# Minibinder mutations against a TonB C-terminal domain

The target is a TonB C-terminal domain-containing protein from an Oxalobacteraceae bacterium. Its binding site takes in a beta strand, neighbouring helices and the end of the chain.

Target sequence: MFGSVDQDIGVTMYIDSWRQKVERNGNMNYRPSAPDGAREDPVVTVSIRSDGSVEEIAIVRSSGLPEIDNAVRRIVGLYARYGAFPPDLARRYDVIEIRRIWRFDDKLRIREEMR

Starting binder, 64 residues: EEIEADFDSLEEIRRALPPNSVLLRGKKPGEVVILPYEYEDEDDPEGRREIYIRARYRPSRRRR

Co-folded model of the target and the binder:
Amino acid sequence: MFGSVDQDIGVTMYIDSWRQKVERNGNMNYRPSAPDGAREDPVVTVSIRSDGSVEEIAIVRSSGLPEIDNAVRRIVGLYARYGAFPPDLARRYDVIEIRRIWRFDDKLRIREEMR
Amino acid sequence: EEIEADFDSLEEIRRALPPNSVLLRGKKPGEVVILPYEYEDEDDPEGRREIYIRARYRPSRRRR
Repeated sequence: MFGSVDQDIGVTMYIDSWRQKVERNGNMNYRPSAPDGAREDPVVTVSIRSDGSVEEIAIVRSSGLPEIDNAVRRIVGLYARYGAFPPDLARRYDVIEIRRIWRFDDKLRIREEMR
Repeated sequence: EEIEADFDSLEEIRRALPPNSVLLRGKKPGEVVILPYEYEDEDDPEGRREIYIRARYRPSRRRR
């Protein structure tokens, strides 16, 4: 429906903008050095307030390597604020919690896993 | 499609979320919306559905 699409588009665009910022920063500041045995991609939830500030960084599934888990926290923390919510989103919601798989290969990619 | 569900806590909701999920916290405590992600219907893998879940939890459950 048109109204639902507009709402979903706003959320999708916000997440896409967030993902692009995070991936850019990770690619500038992360040097992949994981050994072949470091197979787990971490699952990370970043909770962002309506003003764009980060409420929480939760590593839901650890990579098994502290340096990767610490890199996640550093990369997210490079921004003092992500963009504020668009007005329609801010009117309804106070926090968006974005859960994604972070892949650290030759560069950082924050994946949507589709089955 | 929207459904309402009750949970005991926000952590219970988070444990049930798939890796590619978005949770929106509403203005009232305990109001959450889980935005849909596409998932495969086991009976019809081509019939993926967007699910829009409106859930509630008790912000401060009595435990004592």

Binder residues 21 to 25 run alongside the target's Asp94 to Arg99, pairing backbone to backbone. Each candidate mutates the binder, starting from the best design so far. All structures, and all judgements of whether binding rises, falls or holds, are computed rather than measured.

## Valine 22 to threonine

Once valine 22 to threonine is adopted, the binder is predicted to bind far more loosely, and its placement becomes uncertain. Binder Val22, on the pairing strand, rests against the target's Ile15 and Ile96. Threonine has a similar shape but swaps a methyl for a hydroxyl, which probably finds no partner in this hydrophobic spot.

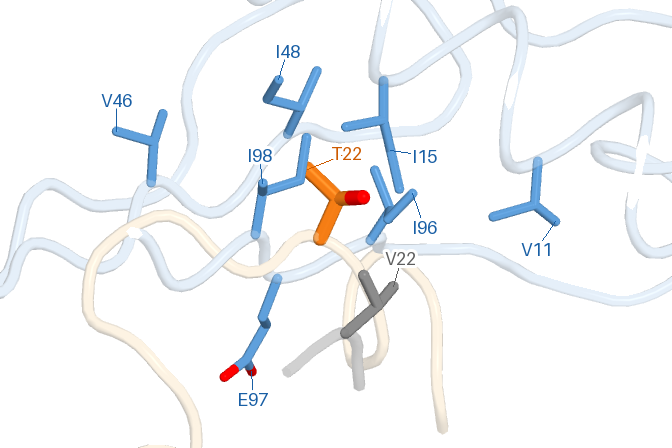
Valine 22 to threonine, overlaid on the earlier pose near target Ile15 and Ile96, with the old side chain gray, the new one orange and target residues blue. Here and below, any dashes link polar atoms that lie close in one sampled model; the text follows the consensus of the predictions, so the two can differ.

## Asparagine 20 to histidine, valine 22 to arginine, arginine 48 to tyrosine

Consider these three mutations together, which are predicted to worsen binding greatly and leave no reliable pose. Beforehand, binder Asn20 touches target Glu112 from a loop, while binder Arg48 only grazes target Arg115. Putting a long, charged arginine against the target's isoleucines is the likeliest problem, though it is not tested alone.

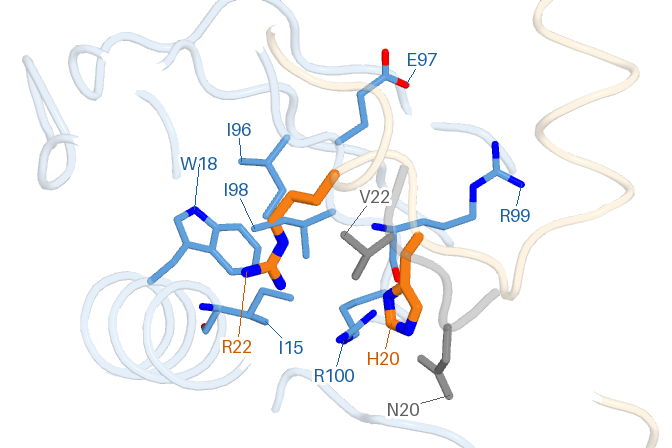
Asparagine 20 to histidine and valine 22 to arginine, overlaid on the earlier pose near target Ile15, Ile96 and Arg100.

## Leucine 23 to methionine

Leucine 23 to methionine gives a tighter predicted binder and is carried forward. Both residues hydrogen-bond to target Glu97 backbone to backbone and lie against it; flexible methionine may simply fit better. Nearby, binder Pro19 gains target Met114, and binder Asn20 trades contact with target Glu112 for a hydrogen bond to target Arg100.

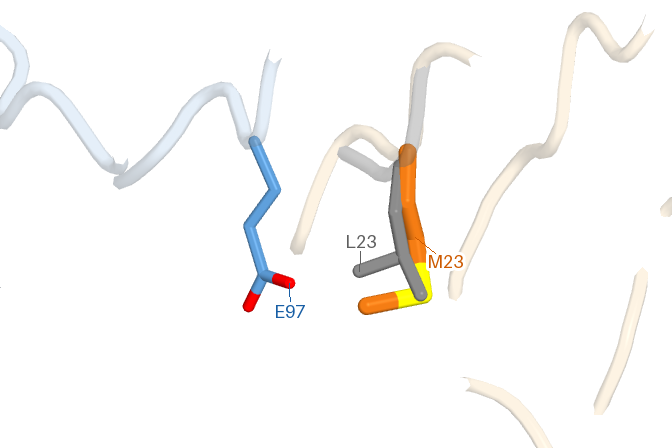
Leucine 23 to methionine beside target Glu97.

## Arginine 14 to isoleucine

Bearing arginine 14 to isoleucine, the binder is expected to bind far less strongly, with no dependable pose. From the binder's helix, Arg14 forms a salt bridge with target Glu97 and a hydrogen bond to target Arg99 involving the backbone. Isoleucine has neither the charge nor the reach, which plausibly explains the loss.

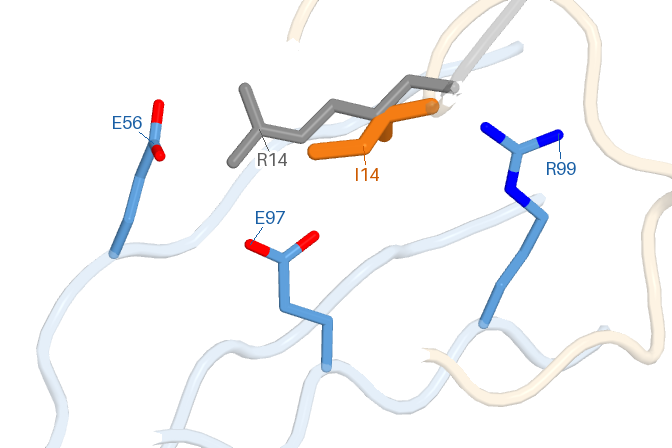
Arginine 14 to isoleucine near target Glu56, Glu97 and Arg99.

## Methionine 23 to lysine

Assessed for binding, the methionine 23 to lysine variant is predicted to be much weaker than the best design so far. Lysine might seem a natural partner for target Glu97, yet the model no longer settles on a pose. With binder Arg14 and Arg25 already engaging that glutamate, an uncharged packing residue may be more useful than another positive charge.

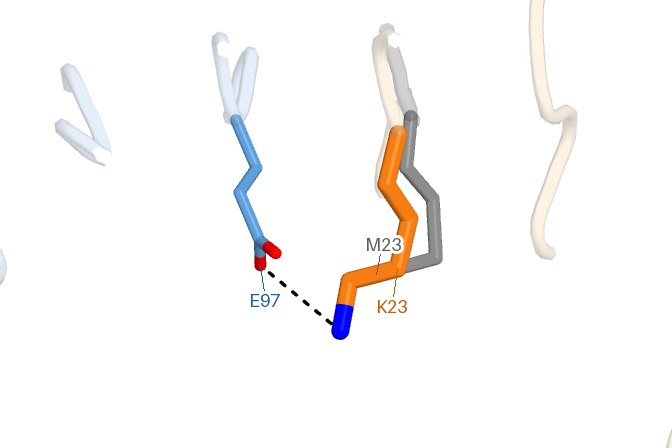
Methionine 23 to lysine beside target Glu97.

## Leucine 24 to isoleucine, glutamate 40 to lysine

For leucine 24 to isoleucine with glutamate 40 to lysine, we'd expect binding on par with the best design so far, so neither is kept. Binder Ile24 retains leucine's contacts with target Tyr93 and Ile96 and adds Val11, suggesting either hydrophobic shape fits. The binder's loop position 40 has no steady contact with either charge.

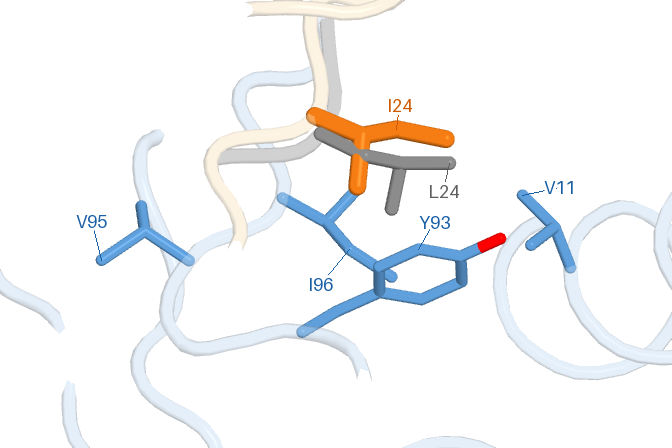
Leucine 24 to isoleucine among target Val11, Tyr93 and Ile96.

## Valine 33 to isoleucine, aspartate 41 to glycine

Once valine 33 to isoleucine and aspartate 41 to glycine are adopted, predicted binding tightens, and both are carried forward. Binder strand position 33 meets target Tyr93 before and after, while loop position 41 makes no lasting contact. The contacts do not explain the gain, and neither mutation can take sole credit.

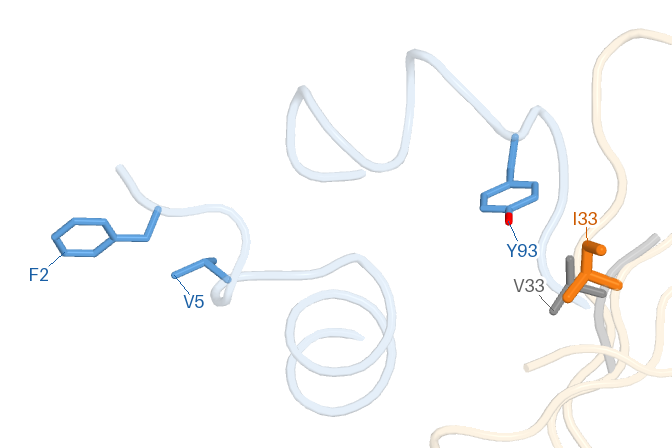
Valine 33 to isoleucine near target Phe2, Val5 and Tyr93.

## Serine 21 to alanine, arginine 56 to proline

Consider serine 21 to alanine with arginine 56 to proline, which sharply worsens predicted binding. Binder Ala21 keeps the backbone bond to target Arg99, but binder Pro19 loses its backbone bond to target Arg100, and binder Val22 leaves target Ile96. Position 56 has no steady target contact either way, but it lies in a binder strand that proline, lacking an amide hydrogen, could disrupt.

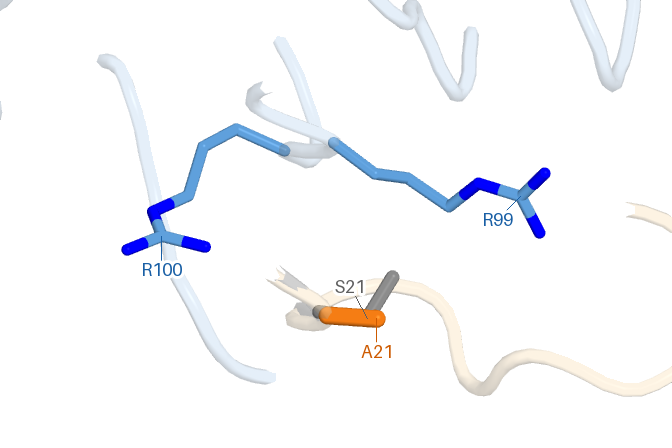
Serine 21 to alanine beside target Arg99 and Arg100.

## Alanine 16 to glycine

Alanine 16 to glycine yields a looser predicted binder than the best design so far. Neither residue holds a contact with the target, although binder Leu35 loses target Val11. Glycine tends to destabilize helices, so it may loosen the one that presents binder Arg14.

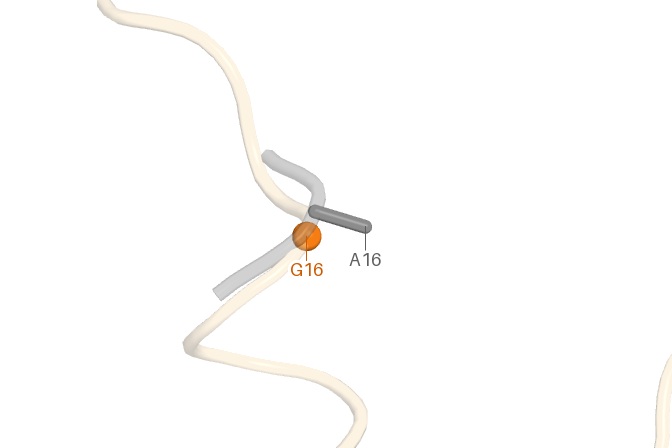
Alanine 16 to glycine, with no target residue close enough to draw.

## Serine 21 to alanine, proline 36 to tyrosine, tyrosine 52 to arginine

Bearing these three mutations, the binder is predicted to bind more strongly, and all are carried forward. Binder Arg52 forms a salt bridge with target Asp8, where tyrosine had no stable contact. Binder Ala21 keeps its backbone bond to target Arg99, and position 36 makes no steady contact before or after. The bridge is an appealing explanation but is not isolated. Alanine's tolerance here also points to proline 56 as the earlier problem.

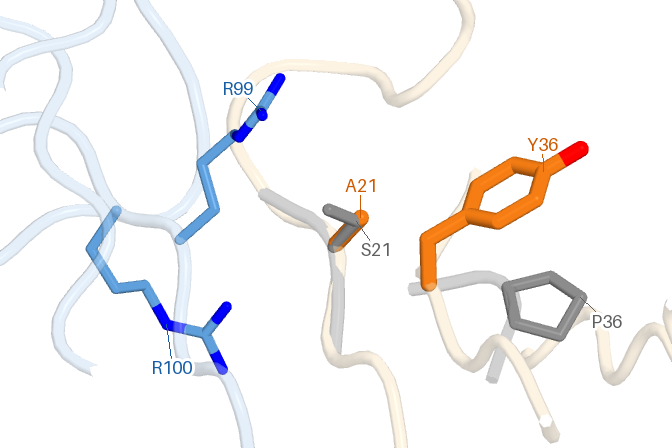
Serine 21 to alanine and proline 36 to tyrosine, with target Arg99 and Arg100.

## Glycine 26 to serine, aspartate 44 to alanine

In computed binding, glycine 26 to serine with aspartate 44 to alanine roughly matches the best design so far and is not kept. Either residue at binder position 26 only brushes target Arg92, Tyr93 and Asp94, and loop position 44 has no steady contact. Binder Lys27 shifts its packing from target Asp94 toward Arg91 and Arg92, apparently an even trade.

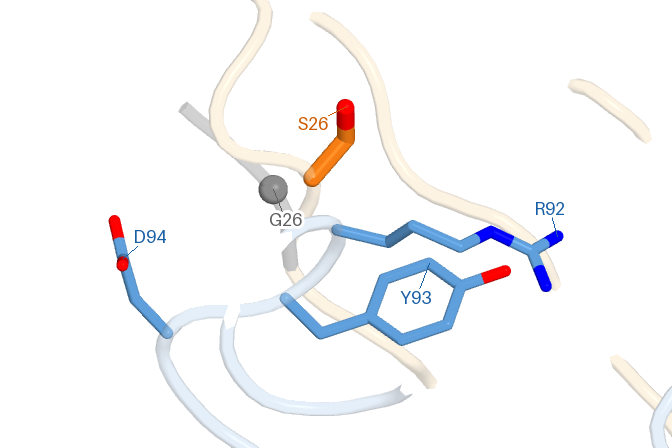
Glycine 26 to serine near target Arg92, Tyr93 and Asp94.

## Isoleucine 33 to valine, glutamate 50 to aspartate

For isoleucine 33 to valine with glutamate 50 to aspartate, we'd expect about the same binding, and the pair is set aside. Binder position 33 now only skims target Tyr93 with either residue. Binder Glu50 sits near the like charges of target Asp6 and Asp8; the shorter aspartate touches target Val5 instead, with no evident benefit.

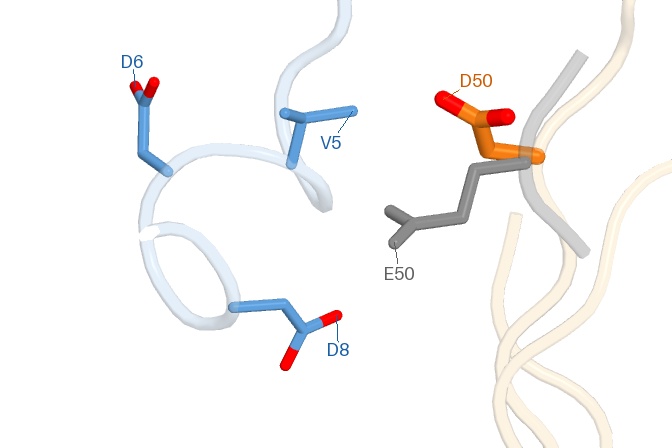
Glutamate 50 to aspartate near target Val5, Asp6 and Asp8.

## Glutamate 50 to valine

Once glutamate 50 to valine is introduced, the binder is predicted to bind much as before, so Glu50 stays. Valine removes the like-charge pairing with target Asp6 and Asp8 but also gives up packing against Asp8. The effects may cancel, or both may be minor.

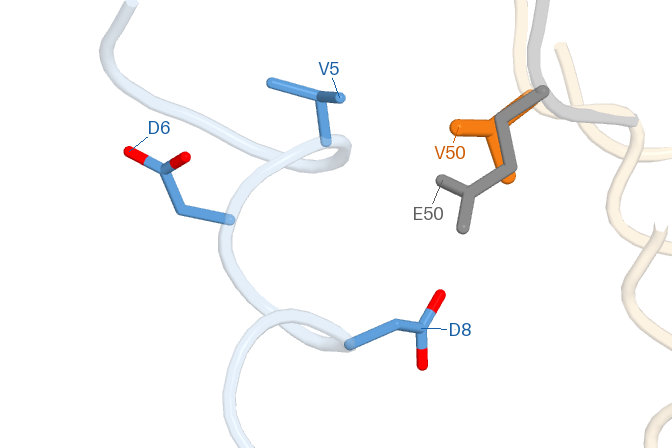
Glutamate 50 to valine near target Val5, Asp6 and Asp8.

## Glycine 26 to serine

Consider glycine 26 to serine alone, which leaves predicted binding about level and is not kept. Serine again scarcely touches the target, and binder Lys27 again gains a backbone bond to target Arg92 while losing packing on Asp94. This loop seems to accept either arrangement.

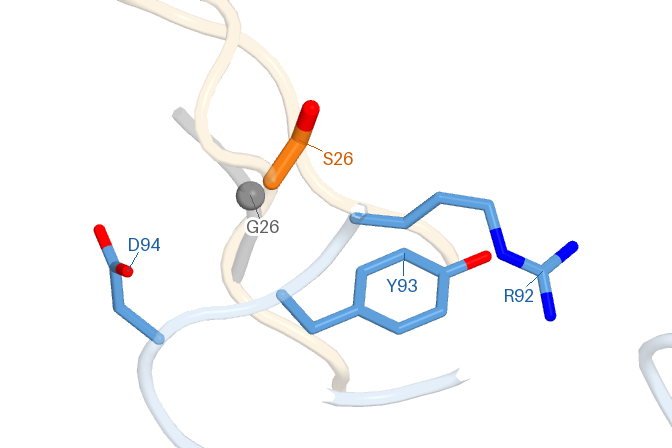
Glycine 26 to serine beside target Arg92, Tyr93 and Asp94.

## Arginine 25 to lysine, arginine 48 to tyrosine, glutamate 50 to tyrosine

These three mutations give a predicted binder about as tight as the best design so far, and none is kept. Binder Lys25 preserves the backbone bonds to target Asp94 and Val95 but loses arginine's salt bridges to target Glu55 and Glu97. Binder Tyr50 lies against target Val5 and Asp8 and hydrogen-bonds to the latter, possibly compensating. Position 48 has no steady contact either way.

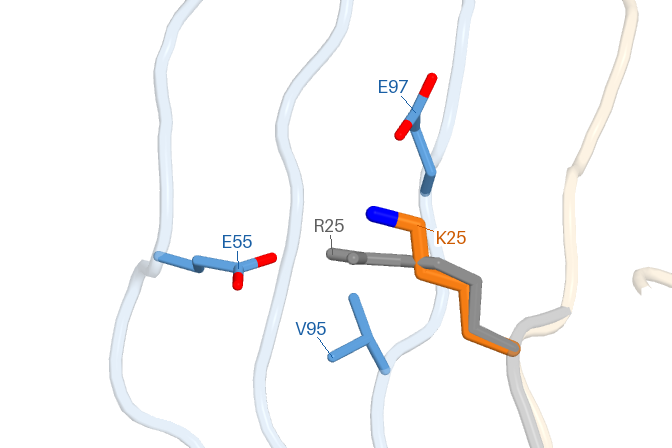
Arginine 25 to lysine near target Glu55, Val95 and Glu97.

## Valine 22 to phenylalanine

Bearing valine 22 to phenylalanine, the binder is expected to bind far less strongly. The ring keeps valine's contact with target Ile15 and adds Val11, so more contact is not necessarily better. Its bulk probably strains the fit beside the paired strands. Together with the threonine and arginine variants, this suggests the position needs something both small and nonpolar.

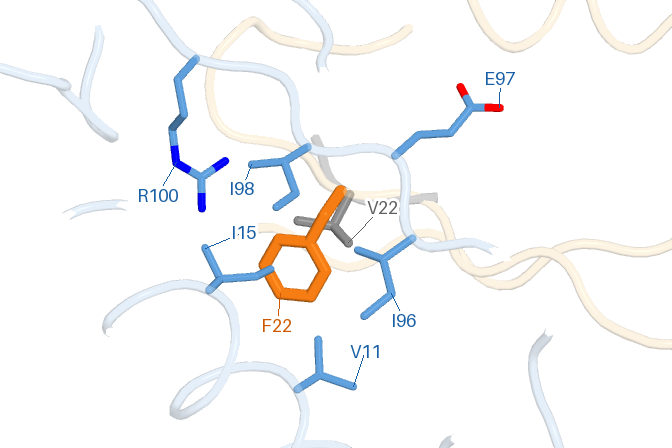
Valine 22 to phenylalanine near target Val11, Ile15 and Ile96.

## Tyrosine 39 to asparagine

In computed binding, tyrosine 39 to asparagine is level with the best design so far and is not kept. Binder Tyr39 hydrogen-bonds to target Glu112 and leans on Glu113, whereas asparagine only grazes Glu113. These contacts with the target's tail appear dispensable.

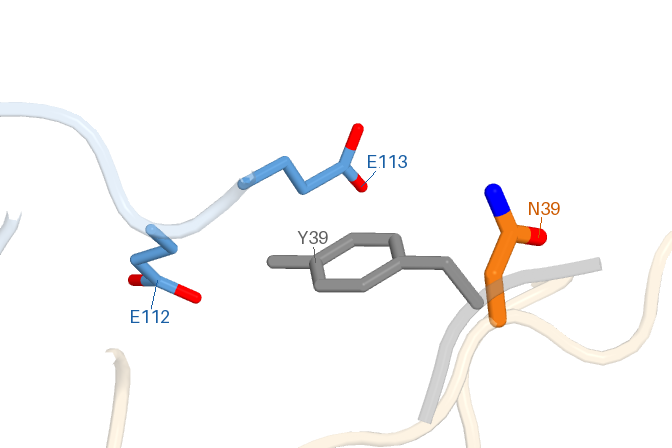
Tyrosine 39 to asparagine near target Glu112 and Glu113.

## Tyrosine 37 to aspartate

For tyrosine 37 to aspartate, we'd expect stronger binding, and the mutation is carried forward. Binder Tyr37 only brushes target Thr12 and Glu112, and aspartate only brushes target Met114, so the benefit is probably indirect. Binder Arg52 gains target Gln7, binder Glu50 loses its contact with the like-charged target Asp8, and binder Asn20 shifts its packing from target Glu112 to Glu113.

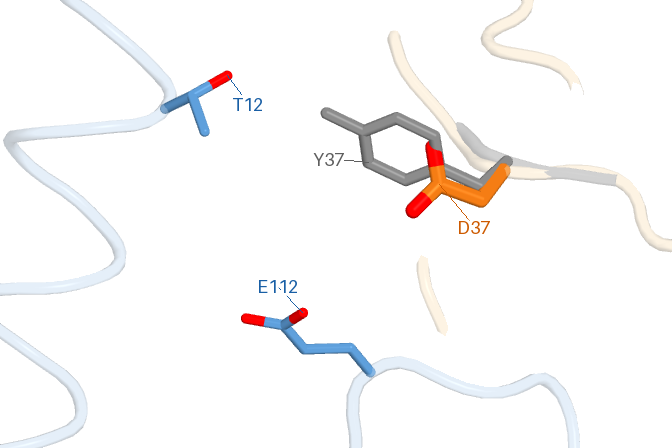
Tyrosine 37 to aspartate near target Thr12 and Glu112.

## Glutamate 50 to valine, with aspartate 37 present

Once glutamate 50 to valine is made in this background, predicted binding loosens, and Glu50 stays. Neither residue now contacts the target steadily, though binder Asn20 loses its hold on target Glu112 and Glu113. The same mutation was neutral earlier, perhaps because there was then a repulsion to relieve.

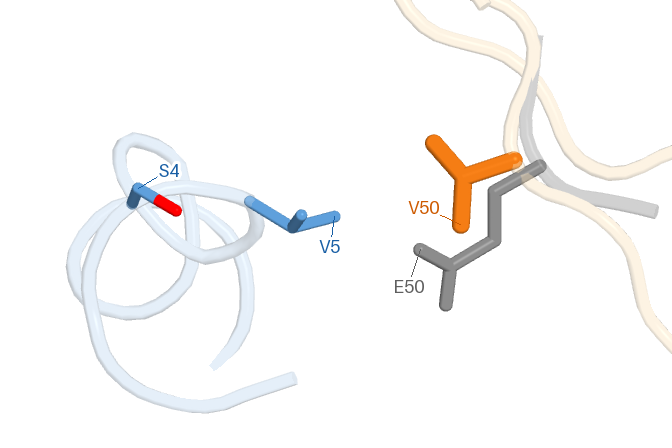
Glutamate 50 to valine near target Ser4 and Val5.

## The resulting design

The best design overall is the candidate that introduced Asp37, which also carries Ala21, Met23, Ile33, Tyr36, Gly41 and Arg52. It is predicted to bind far better than the starting binder, with a confidently modelled interface.

Final sequence: EEIEADFDSLEEIRRALPPNAVMLRGKKPGEVIILYDEYEGEDDPEGRREIRIRARYRPSRRRR

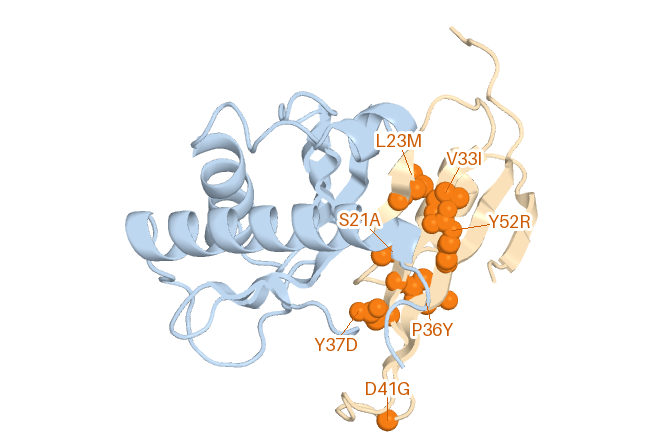
The final complex, with the target pale blue, the binder pale orange and side chains that differ from the start as orange spheres.

## What this target wants from a binder

The predictions favor a binder whose residues 19 to 25 pair through the backbone with the target's Asp94 to Arg100. Binder position 22 wants small, nonpolar valine against target Ile15. Position 23 wants an uncharged packing residue, with methionine ahead of leucine, and position 24 accepts leucine or isoleucine against target Val11, Tyr93 and Ile96.

Around this core, the models favor positive side chains facing the target's acids. Binder Arg14 at target Glu97 has the clearest support. Binder Arg25 also bridges to target Glu55 and Glu97, binder Lys27 to target Asp94, and binder Arg52 to target Asp8, though none is tested alone. At the periphery, aspartate is preferred to tyrosine at binder position 37, with Glu50 retained beside it.

The predictions argue against polar or bulky residues at binder position 22, lysine at 23, removing Arg14, glycine at helix position 16 and, probably, proline at strand position 56.